The target is a bacterial pre-peptidase C-terminal domain from Cyanobacteriota.

Target sequence: MYNPRSLDAEEIKDTLSADDIPTGVGGFARDYTVNLESGDQITIDAVSEEFDTLVTLMDGNGIVVNENDDGPDGSTNSLLFARISESGKYIIRVRSYAGGGEGQFSLKLTRLRPVQ

Starting minibinder sequence: NNEYGLTPEELRRLMRLKREIKELLRKFVIKGAKKLNSFRDQVIKNIDTPYTIDQLEDLMLAALDFMIFRFPKYKKQIEELKKEVMKKIEEAKQ

Predicted structure:
Amino acid sequence: MYNPRSLDAEEIKDTLSADDIPTGVGGFARDYTVNLESGDQITIDAVSEEFDTLVTLMDGNGIVVNENDDGPDGSTNSLLFARISESGKYIIRVRSYAGGGEGQFSLKLTRLRPVQ
Amino acid sequence: NNEYGLTPEELRRLMRLKREIKELLRKFVIKGAKKLNSFRDQVIKNIDTPYTIDQLEDLMLAALDFMIFRFPKYKKQIEELKKEVMKKIEEAKQ
């Protein structure tokens, strides 16, 4: 049953496993929801020491707004930036690259503000 | 008027400013700084979403200040980029 967790804290720690949604190209995915407002400028940081992360931001209809897959190269942090054009519910998808990576990760969403 | 309520002159100024900022960002490449260069690419993808010069300024300040925070090794180079971008914004405000 698809019931993604609401992301109501700035940073969470979680575990990606074979009990998560298979991606169809190897690996697994976990979804979170968040409400964002028009004009929000955000970063999303997905960090794991155990697998290579990929992070995708989608709108409430599942249409990709932005994606960052910085690729595996020994440091597995994925950092996504987006400016939000429409207020609404968004989906943040954390997944491993093909090959079925699993393990602990952290996910941090930051709403950026200009310096006064 | 267009869908954003801008006069033709205001739209032309905004579009020129966006083009100039993209050009500055595209030239900003630091060899070996894969994460920084990737973040810069994502900022470029978002430059067309603001409807006003003030919104574009807000975007650029937020992004560039975050880059300085997150990539302190390259703080000096990012600060120089910020100065160039802010100069273009101030010129467009007239």

All structures and binding outcomes here are computed, not measured.

## Variant 1

Would ordering A62L+F66K give a better binder than the starting design?

No, a far worse one is predicted, so the starting design remains the template on which swaps are made. Binder Phe66 rests against the target's Thr43, Leu79 and Leu112, while binder Ala62 only grazes the surface. The variant cannot be reliably placed on the target. Lysine may bury a charge in a largely nonpolar patch, and leucine may be too bulky.

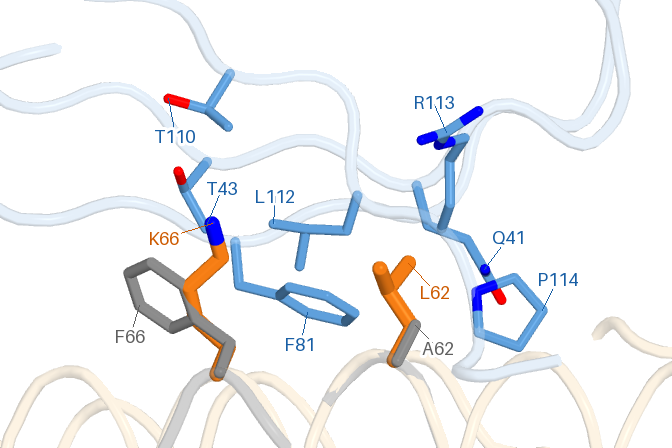
A62L+F66K overlaid on the template's pose near target Gln41, Thr43 and Leu112, with old side chains gray, new ones orange and target residues blue. Throughout, dashed lines are the polar contacts of just the one model drawn; some don't hold up in repeat predictions, and the text doesn't count them.

## Variant 2

If Q42L+D58L were built, would it beat the template?

Probably not; it is predicted to fall far short. Binder Gln42 hydrogen-bonds to the target backbone at Leu79 and Phe81, and binder Asp58 lies against target Pro114. No dependable complex emerges after the swaps. Leucine's side chain cannot form hydrogen bonds, a plausible cost at position 42, though neither swap is tested alone.

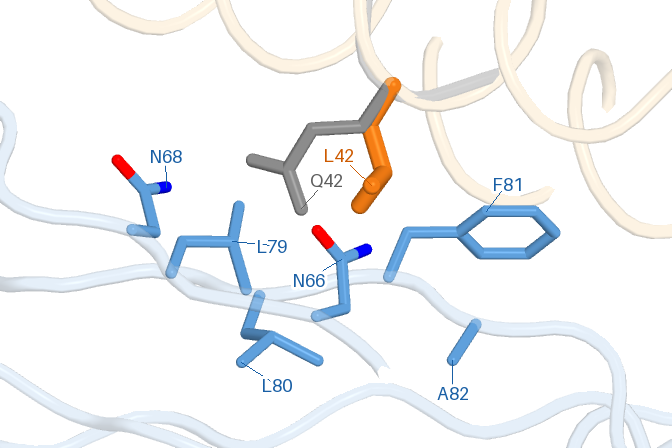
Q42L overlaid on the template's pose beside target Leu79, Leu80 and Phe81.

## Variant 3

Does F39Y+F71H reduce the binder's hold on the target?

Yes, the predicted hold is greatly reduced. Binder Phe39 nestles against target Thr43, Leu79 and Phe81, and binder Phe71 just brushes that leucine. The variant's placement is uncertain. Both swaps add polarity, which may suit this hydrophobic surface poorly.

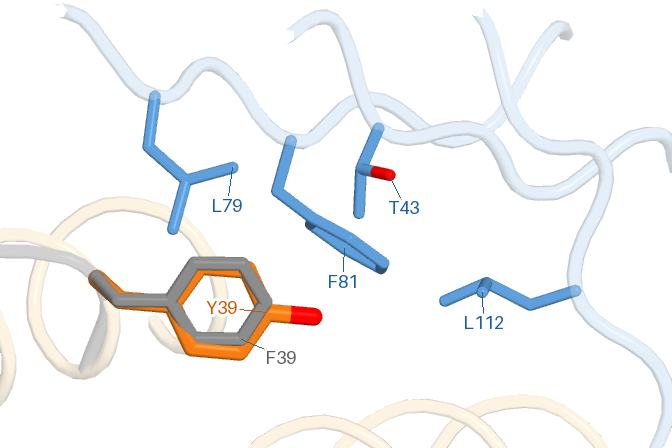
F39Y overlaid on the template's pose among target Thr43, Leu79 and Phe81.

## Variant 4

Should K35L+N46H be avoided?

Not necessarily; it is predicted to be about neutral, and the template stays. Binder Lys35 hydrogen-bonds to the backbone of target Asn77, whereas leucine leans on target Asn77, Ser78 and Leu79, perhaps an even trade. Binder His46 does what asparagine did, touching target Phe81, Ala82 and Arg83 and hydrogen-bonding to that arginine's backbone.

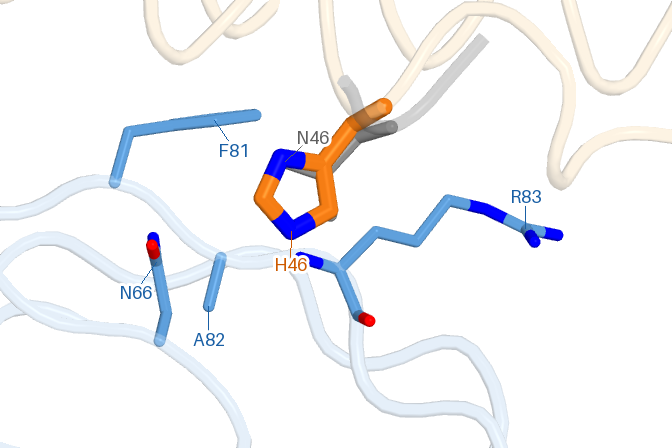
N46H beside target Phe81, Ala82 and Arg83.

## Variant 5

Should we expect P50D+D58E to boost binding?

No, expect a steep decline. Binder Pro50 sits against target Arg83, and binder Asp58 against target Pro114, but the variant finds no convincing bound arrangement. Aspartate near arginine looks attractive, so the contacts offer no clear explanation. One possibility is that the binder's loop needs a nonpolar side chain at position 50.

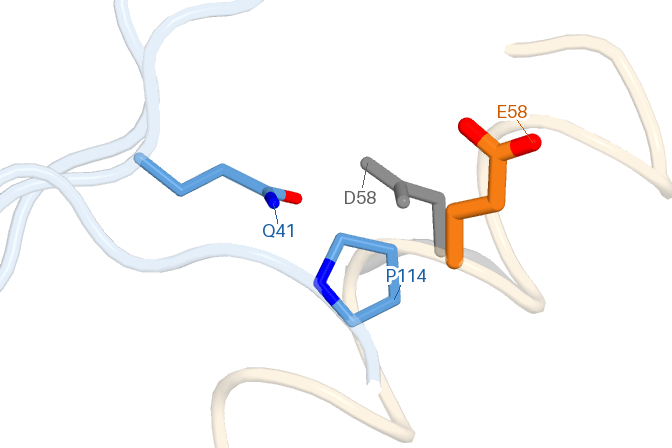
D58E overlaid on the template's pose near target Gln41 and Pro114.

## Variant 6

Would ordering F39Y+R70Y give a better binder?

No, the prediction is a much worse binder. Binder Arg70 forms a salt bridge with target Asp45 and, like binder Phe39, touches target Leu79. The new contacts cannot be trusted, but an uncharged tyrosine cannot keep that salt bridge. Its loss, the hydroxyl added at position 39, or both could be responsible.

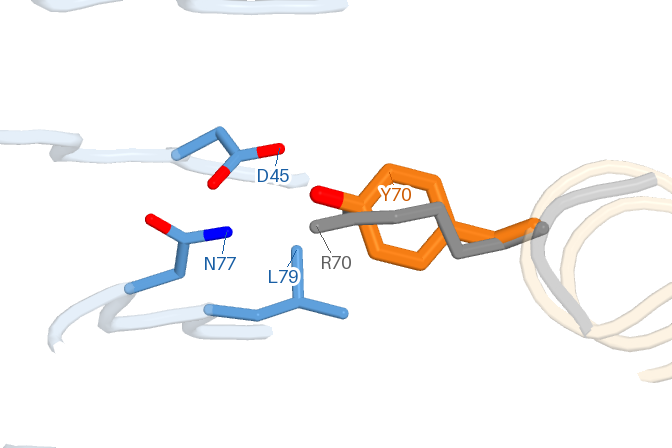
R70Y overlaid on the template's pose near target Asp45, Asn77 and Leu79.

## Variant 7

Assuming F39Y+D58N were made, would it outdo the template?

Probably not; its computed binding is far weaker. The swaps alter binder Phe39, on target Thr43, Leu79 and Phe81, and binder Asp58, on target Pro114, leaving no credible complex. F39Y has now fared badly with three different partners. That suggests its hydroxyl is unwelcome, although it is never isolated.

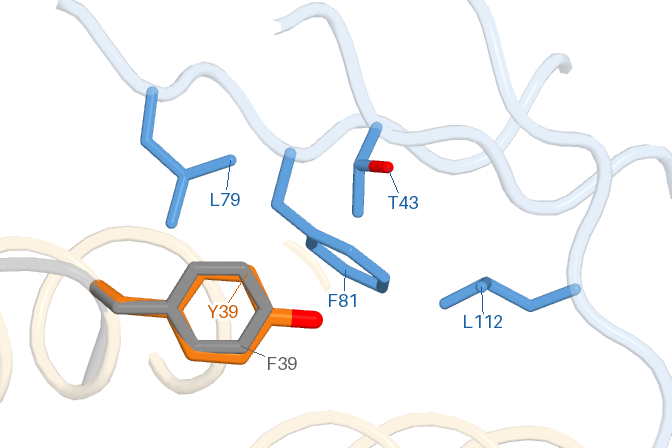
F39Y overlaid on the template's pose with target Thr43, Leu79, Phe81 and Leu112.

## Variant 8

Does K35L+P50R loosen the binder's grip?

Yes, the modelled grip is weaker. Binder Leu35 again exchanges a hydrogen bond for packing on target Asn77 and Leu79. Binder Arg50 keeps proline's contact with target Arg83 and hydrogen-bonds to target Gln41, but brings two positive charges together. Binder Val43 loses target Phe81, while binder Asn46 loses target Ala82 and its bond to the Arg83 backbone. Since K35L was tolerated in variant 4, repulsion at position 50 is the likelier cause.

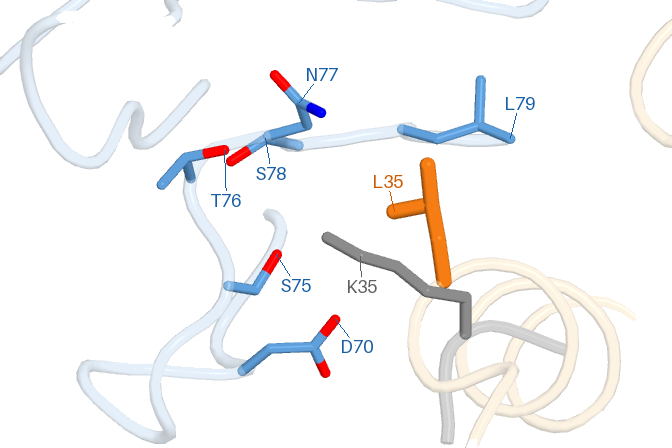
K35L beside target Asn77, Ser78 and Leu79.

## Variant 9

Is K35R+Q42Y a pair to avoid?

Yes, predicted binding drops sharply. Binder Lys35 and Gln42 both hydrogen-bond to the target's backbone, and the variant has no well-defined position. Arginine preserves lysine's charge, so suspicion falls more on tyrosine, whose rigid ring is unlikely to reproduce the bonds of glutamine's amide.

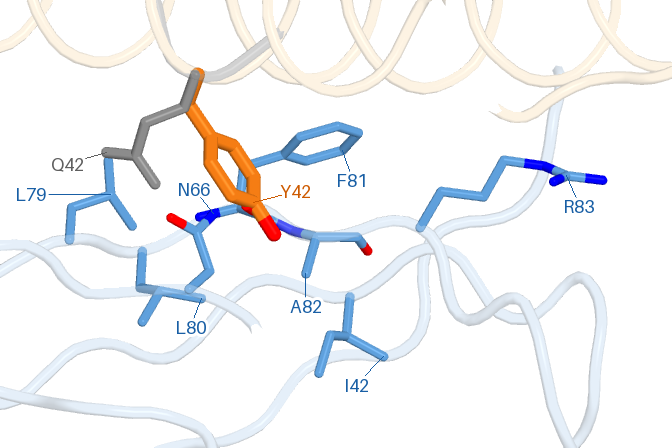
Q42Y overlaid on the template's pose near target Leu79, Leu80 and Phe81.

## Variant 10

Is D65F+R70K likely to boost binding?

No, expect essentially no change, so the template is kept. Binder Asp65 touches target Val115, while phenylalanine there reaches target Leu112 instead. Binder Lys70 retains arginine's salt bridge to target Asp45 and its contact with Leu79, suggesting that either positive side chain serves. Nearby, binder Ala62 settles onto target Gln41, and binder Phe66 trades target Leu79 for Ile42 and Phe81.

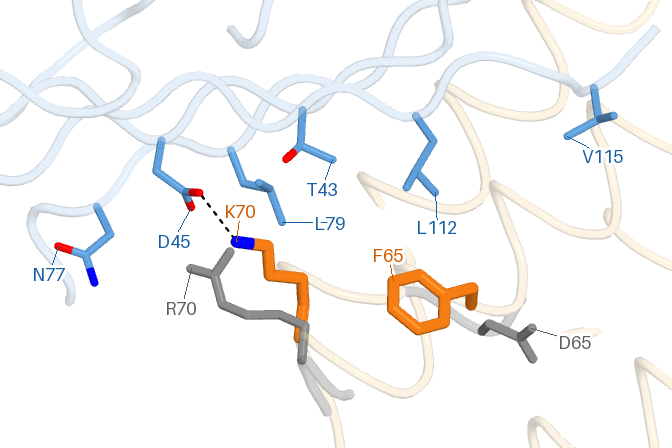
D65F+R70K with target Asp45, Leu79, Leu112 and Val115.

## Variant 11

Would K34Q+Q55W be a better binder to order than the template?

No, it is predicted to be far worse. Binder Lys34 makes a salt bridge with target Asp73, and binder Gln55 scarcely reaches target Arg83. How the variant would sit is unresolved. Glutamine gives up the charge pairing and tryptophan may crowd the arginine, so either could be to blame.

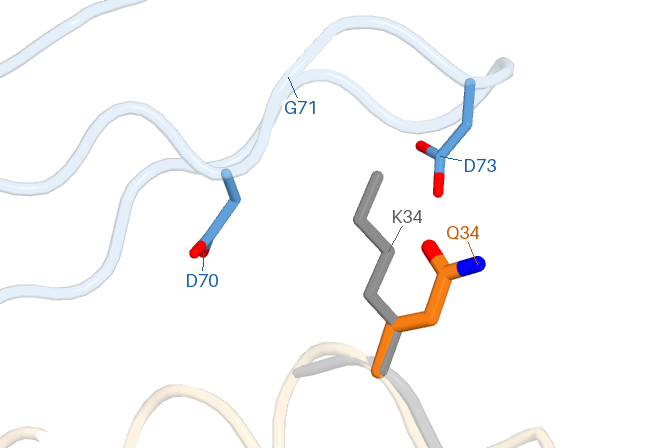
K34Q overlaid on the template's pose near target Asp70, Gly71 and Asp73.

## Variant 12

If F39W+A63G were built, would it bind better than the template?

Probably not; it trails by a wide margin in the prediction. Binder Phe39 and Ala63 press on target Phe81 from separate helices, and the variant yields no reliable contacts. Tryptophan may overfill the space, while glycine removes a packing methyl group and tends to destabilize helices.

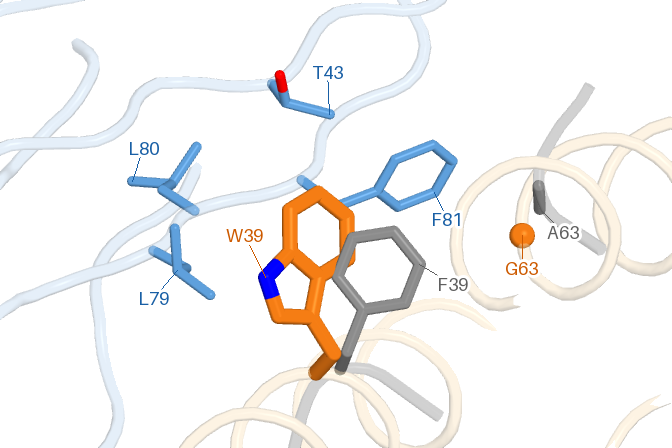
F39W+A63G around target Thr43, Leu79 and Phe81.

## Variant 13

Does S38N+D58E weaken the hold on the target?

No, the predicted hold is about the same, and the template is unchanged. Binder Asn38 hydrogen-bonds to target Asp70 as serine did, and binder Glu58 meets target Pro114 as aspartate did. Both seem to preserve the existing chemistry, which points to P50D as the more likely problem in variant 5.

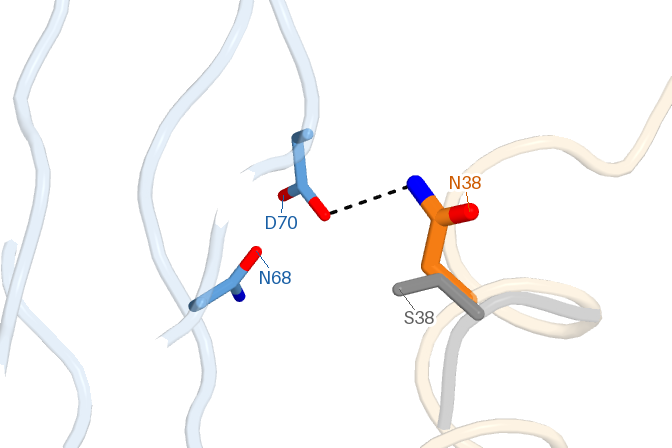
S38N beside target Asn68 and Asp70.

## Variant 14

Should we steer clear of V43A+L61F?

Yes, computed binding falls a long way. Binder Val43 sits snugly on target Phe81, which the shorter alanine hardly reaches. Binder Leu61 rests on target Pro114, whereas phenylalanine only skims target Val115. Binder Phe39 also loses target Thr43. Poorer hydrophobic packing probably explains the drop, though each swap's share is unknown.

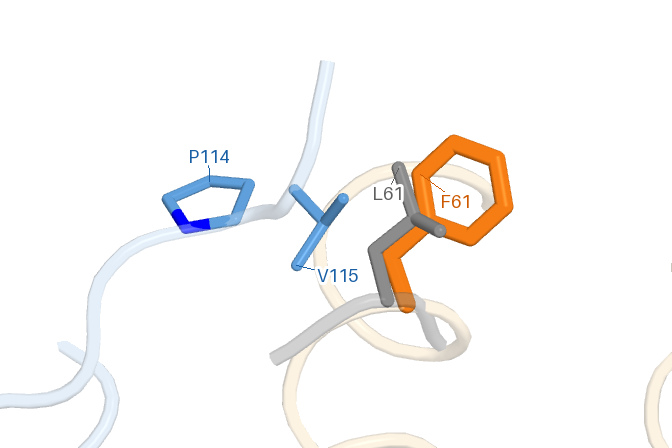
L61F near target Pro114 and Val115.

## Variant 15

Should we expect stronger binding from Q42Y+P50W?

No, expect a large decline. In the template, binder Gln42 bonds to the target's strand backbone and binder Pro50 touches target Arg83. With two bulky aromatics in their place, no trustworthy complex appears. Q42Y also featured in variant 9, which strengthens the case for glutamine, but tryptophan may do its own damage.

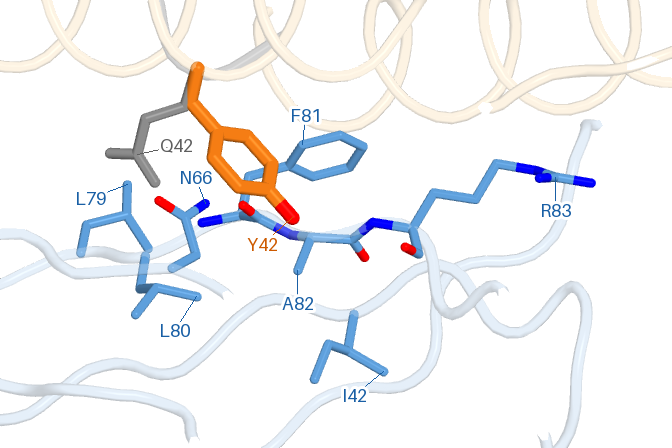
Q42Y overlaid on the template's pose with target Asn66, Leu79 and Phe81.

## Variant 16

Would ordering P50I+Q55R get us a better binder?

No, a much poorer one is predicted. Binder Pro50 lies against target Arg83, with binder Gln55 at that residue's fringe, and the variant's binding mode is unclear. Arginine at position 55 may repel the target's arginine, echoing variant 8, though isoleucine's effect cannot be separated out.

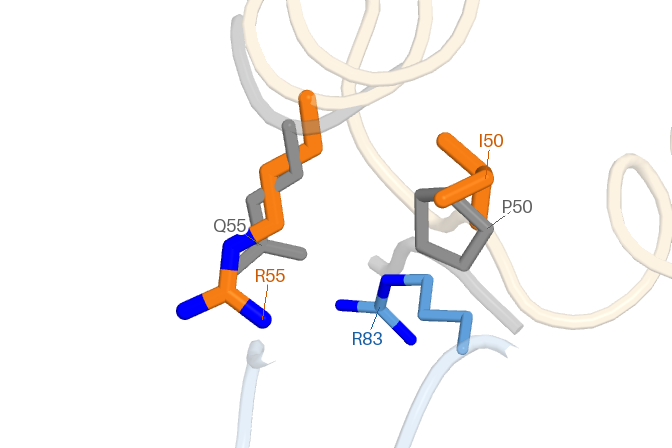
P50I+Q55R beside target Arg83.

## Variant 17

Assuming A62V+Q77N were built, would it beat the template?

Most likely, yes: predicted binding improves, and this variant becomes the template. Binder Ala62 only grazed the target, but valine packs against target Gln41 and Leu112. The gain comes despite binder Phe39 losing target Thr43, and the backbone of binder Leu59 losing its hydrogen bond to target Gln41.

Binder position 77 makes no lasting target contact before or after, so valine filling a small gap is a reasonable inference, though A62V is not isolated. Leucine at position 62 came with F66K in variant 1, so the size limit here remains uncertain.

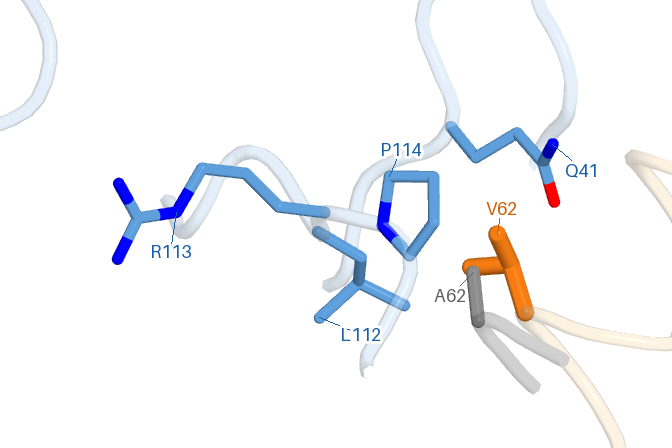
A62V among target Gln41, Leu112, Arg113 and Pro114.

## Variant 18

Does adding P50V+D58E to the new template reduce its hold?

No, the predicted hold becomes firmer, and both swaps are carried forward. Binder Val50 lies against target Arg83 as proline did. In this template binder Asp58 hydrogen-bonds to target Gln41, whereas glutamate rests on target Pro114. Binder Ser38 also gains a hydrogen bond to target Asn68.

A small, uncharged valine may let the loop settle more favorably. D58E was part of a neutral pair earlier, but on a different template, so neither swap can claim the gain alone.

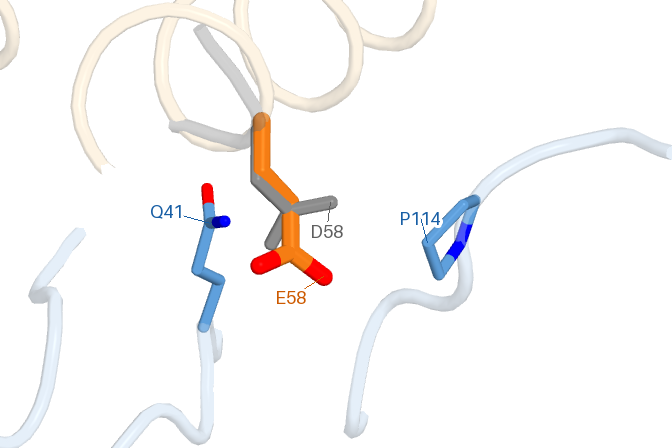
D58E near target Gln41 and Pro114.

## What the target wants

The best design overall carries P50V+D58E+A62V+Q77N and is predicted to bind far better than the start, with a confidently modelled interface.

Final sequence: NNEYGLTPEELRRLMRLKREIKELLRKFVIKGAKKLNSFRDQVIKNIDTVYTIDQLEELMLVALDFMIFRFPKYKKNIEELKKEVMKKIEEAKQ

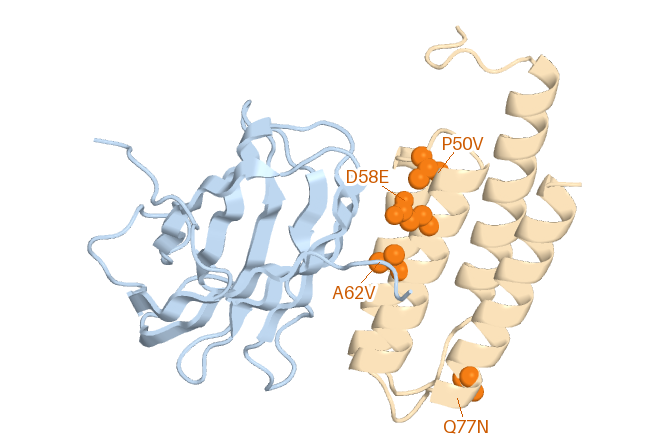
The whole final complex, with the target pale blue, the binder pale orange and side chains that differ from the start as orange spheres.

The predictions favor a closely fitted hydrophobic center. Binder Phe39, Val43, Leu59 and Ala63 surround target Phe81, while binder Phe66 covers target Thr43, Leu79 and Leu112. Valine appears to suit binder position 62, beside target Gln41, Leu112 and Pro114, and binder position 50, against target Arg83. Glutamate fits at binder position 58, on target Pro114.

Around that center, they favor matched polar groups. Binder Gln42 bonds to the target backbone at Leu79 and Phe81, and binder Asn46 to the backbone of target Arg83, a job histidine also manages. Serine or asparagine at binder position 38 reaches target Asp70, which binder Lys34 and Lys35 also engage in the final design. Arginine or lysine at binder position 70 pairs with target Asp45.

Because every swap came with a partner, the cautions are inferences. On the binder, the predictions argue against tyrosine or tryptophan at 39, losing the amide at 42, shrinking 43 or 63, putting a charge at 66, removing the positive charge at 34 or 70, and placing arginine at 50 or 55, next to the target's Arg83.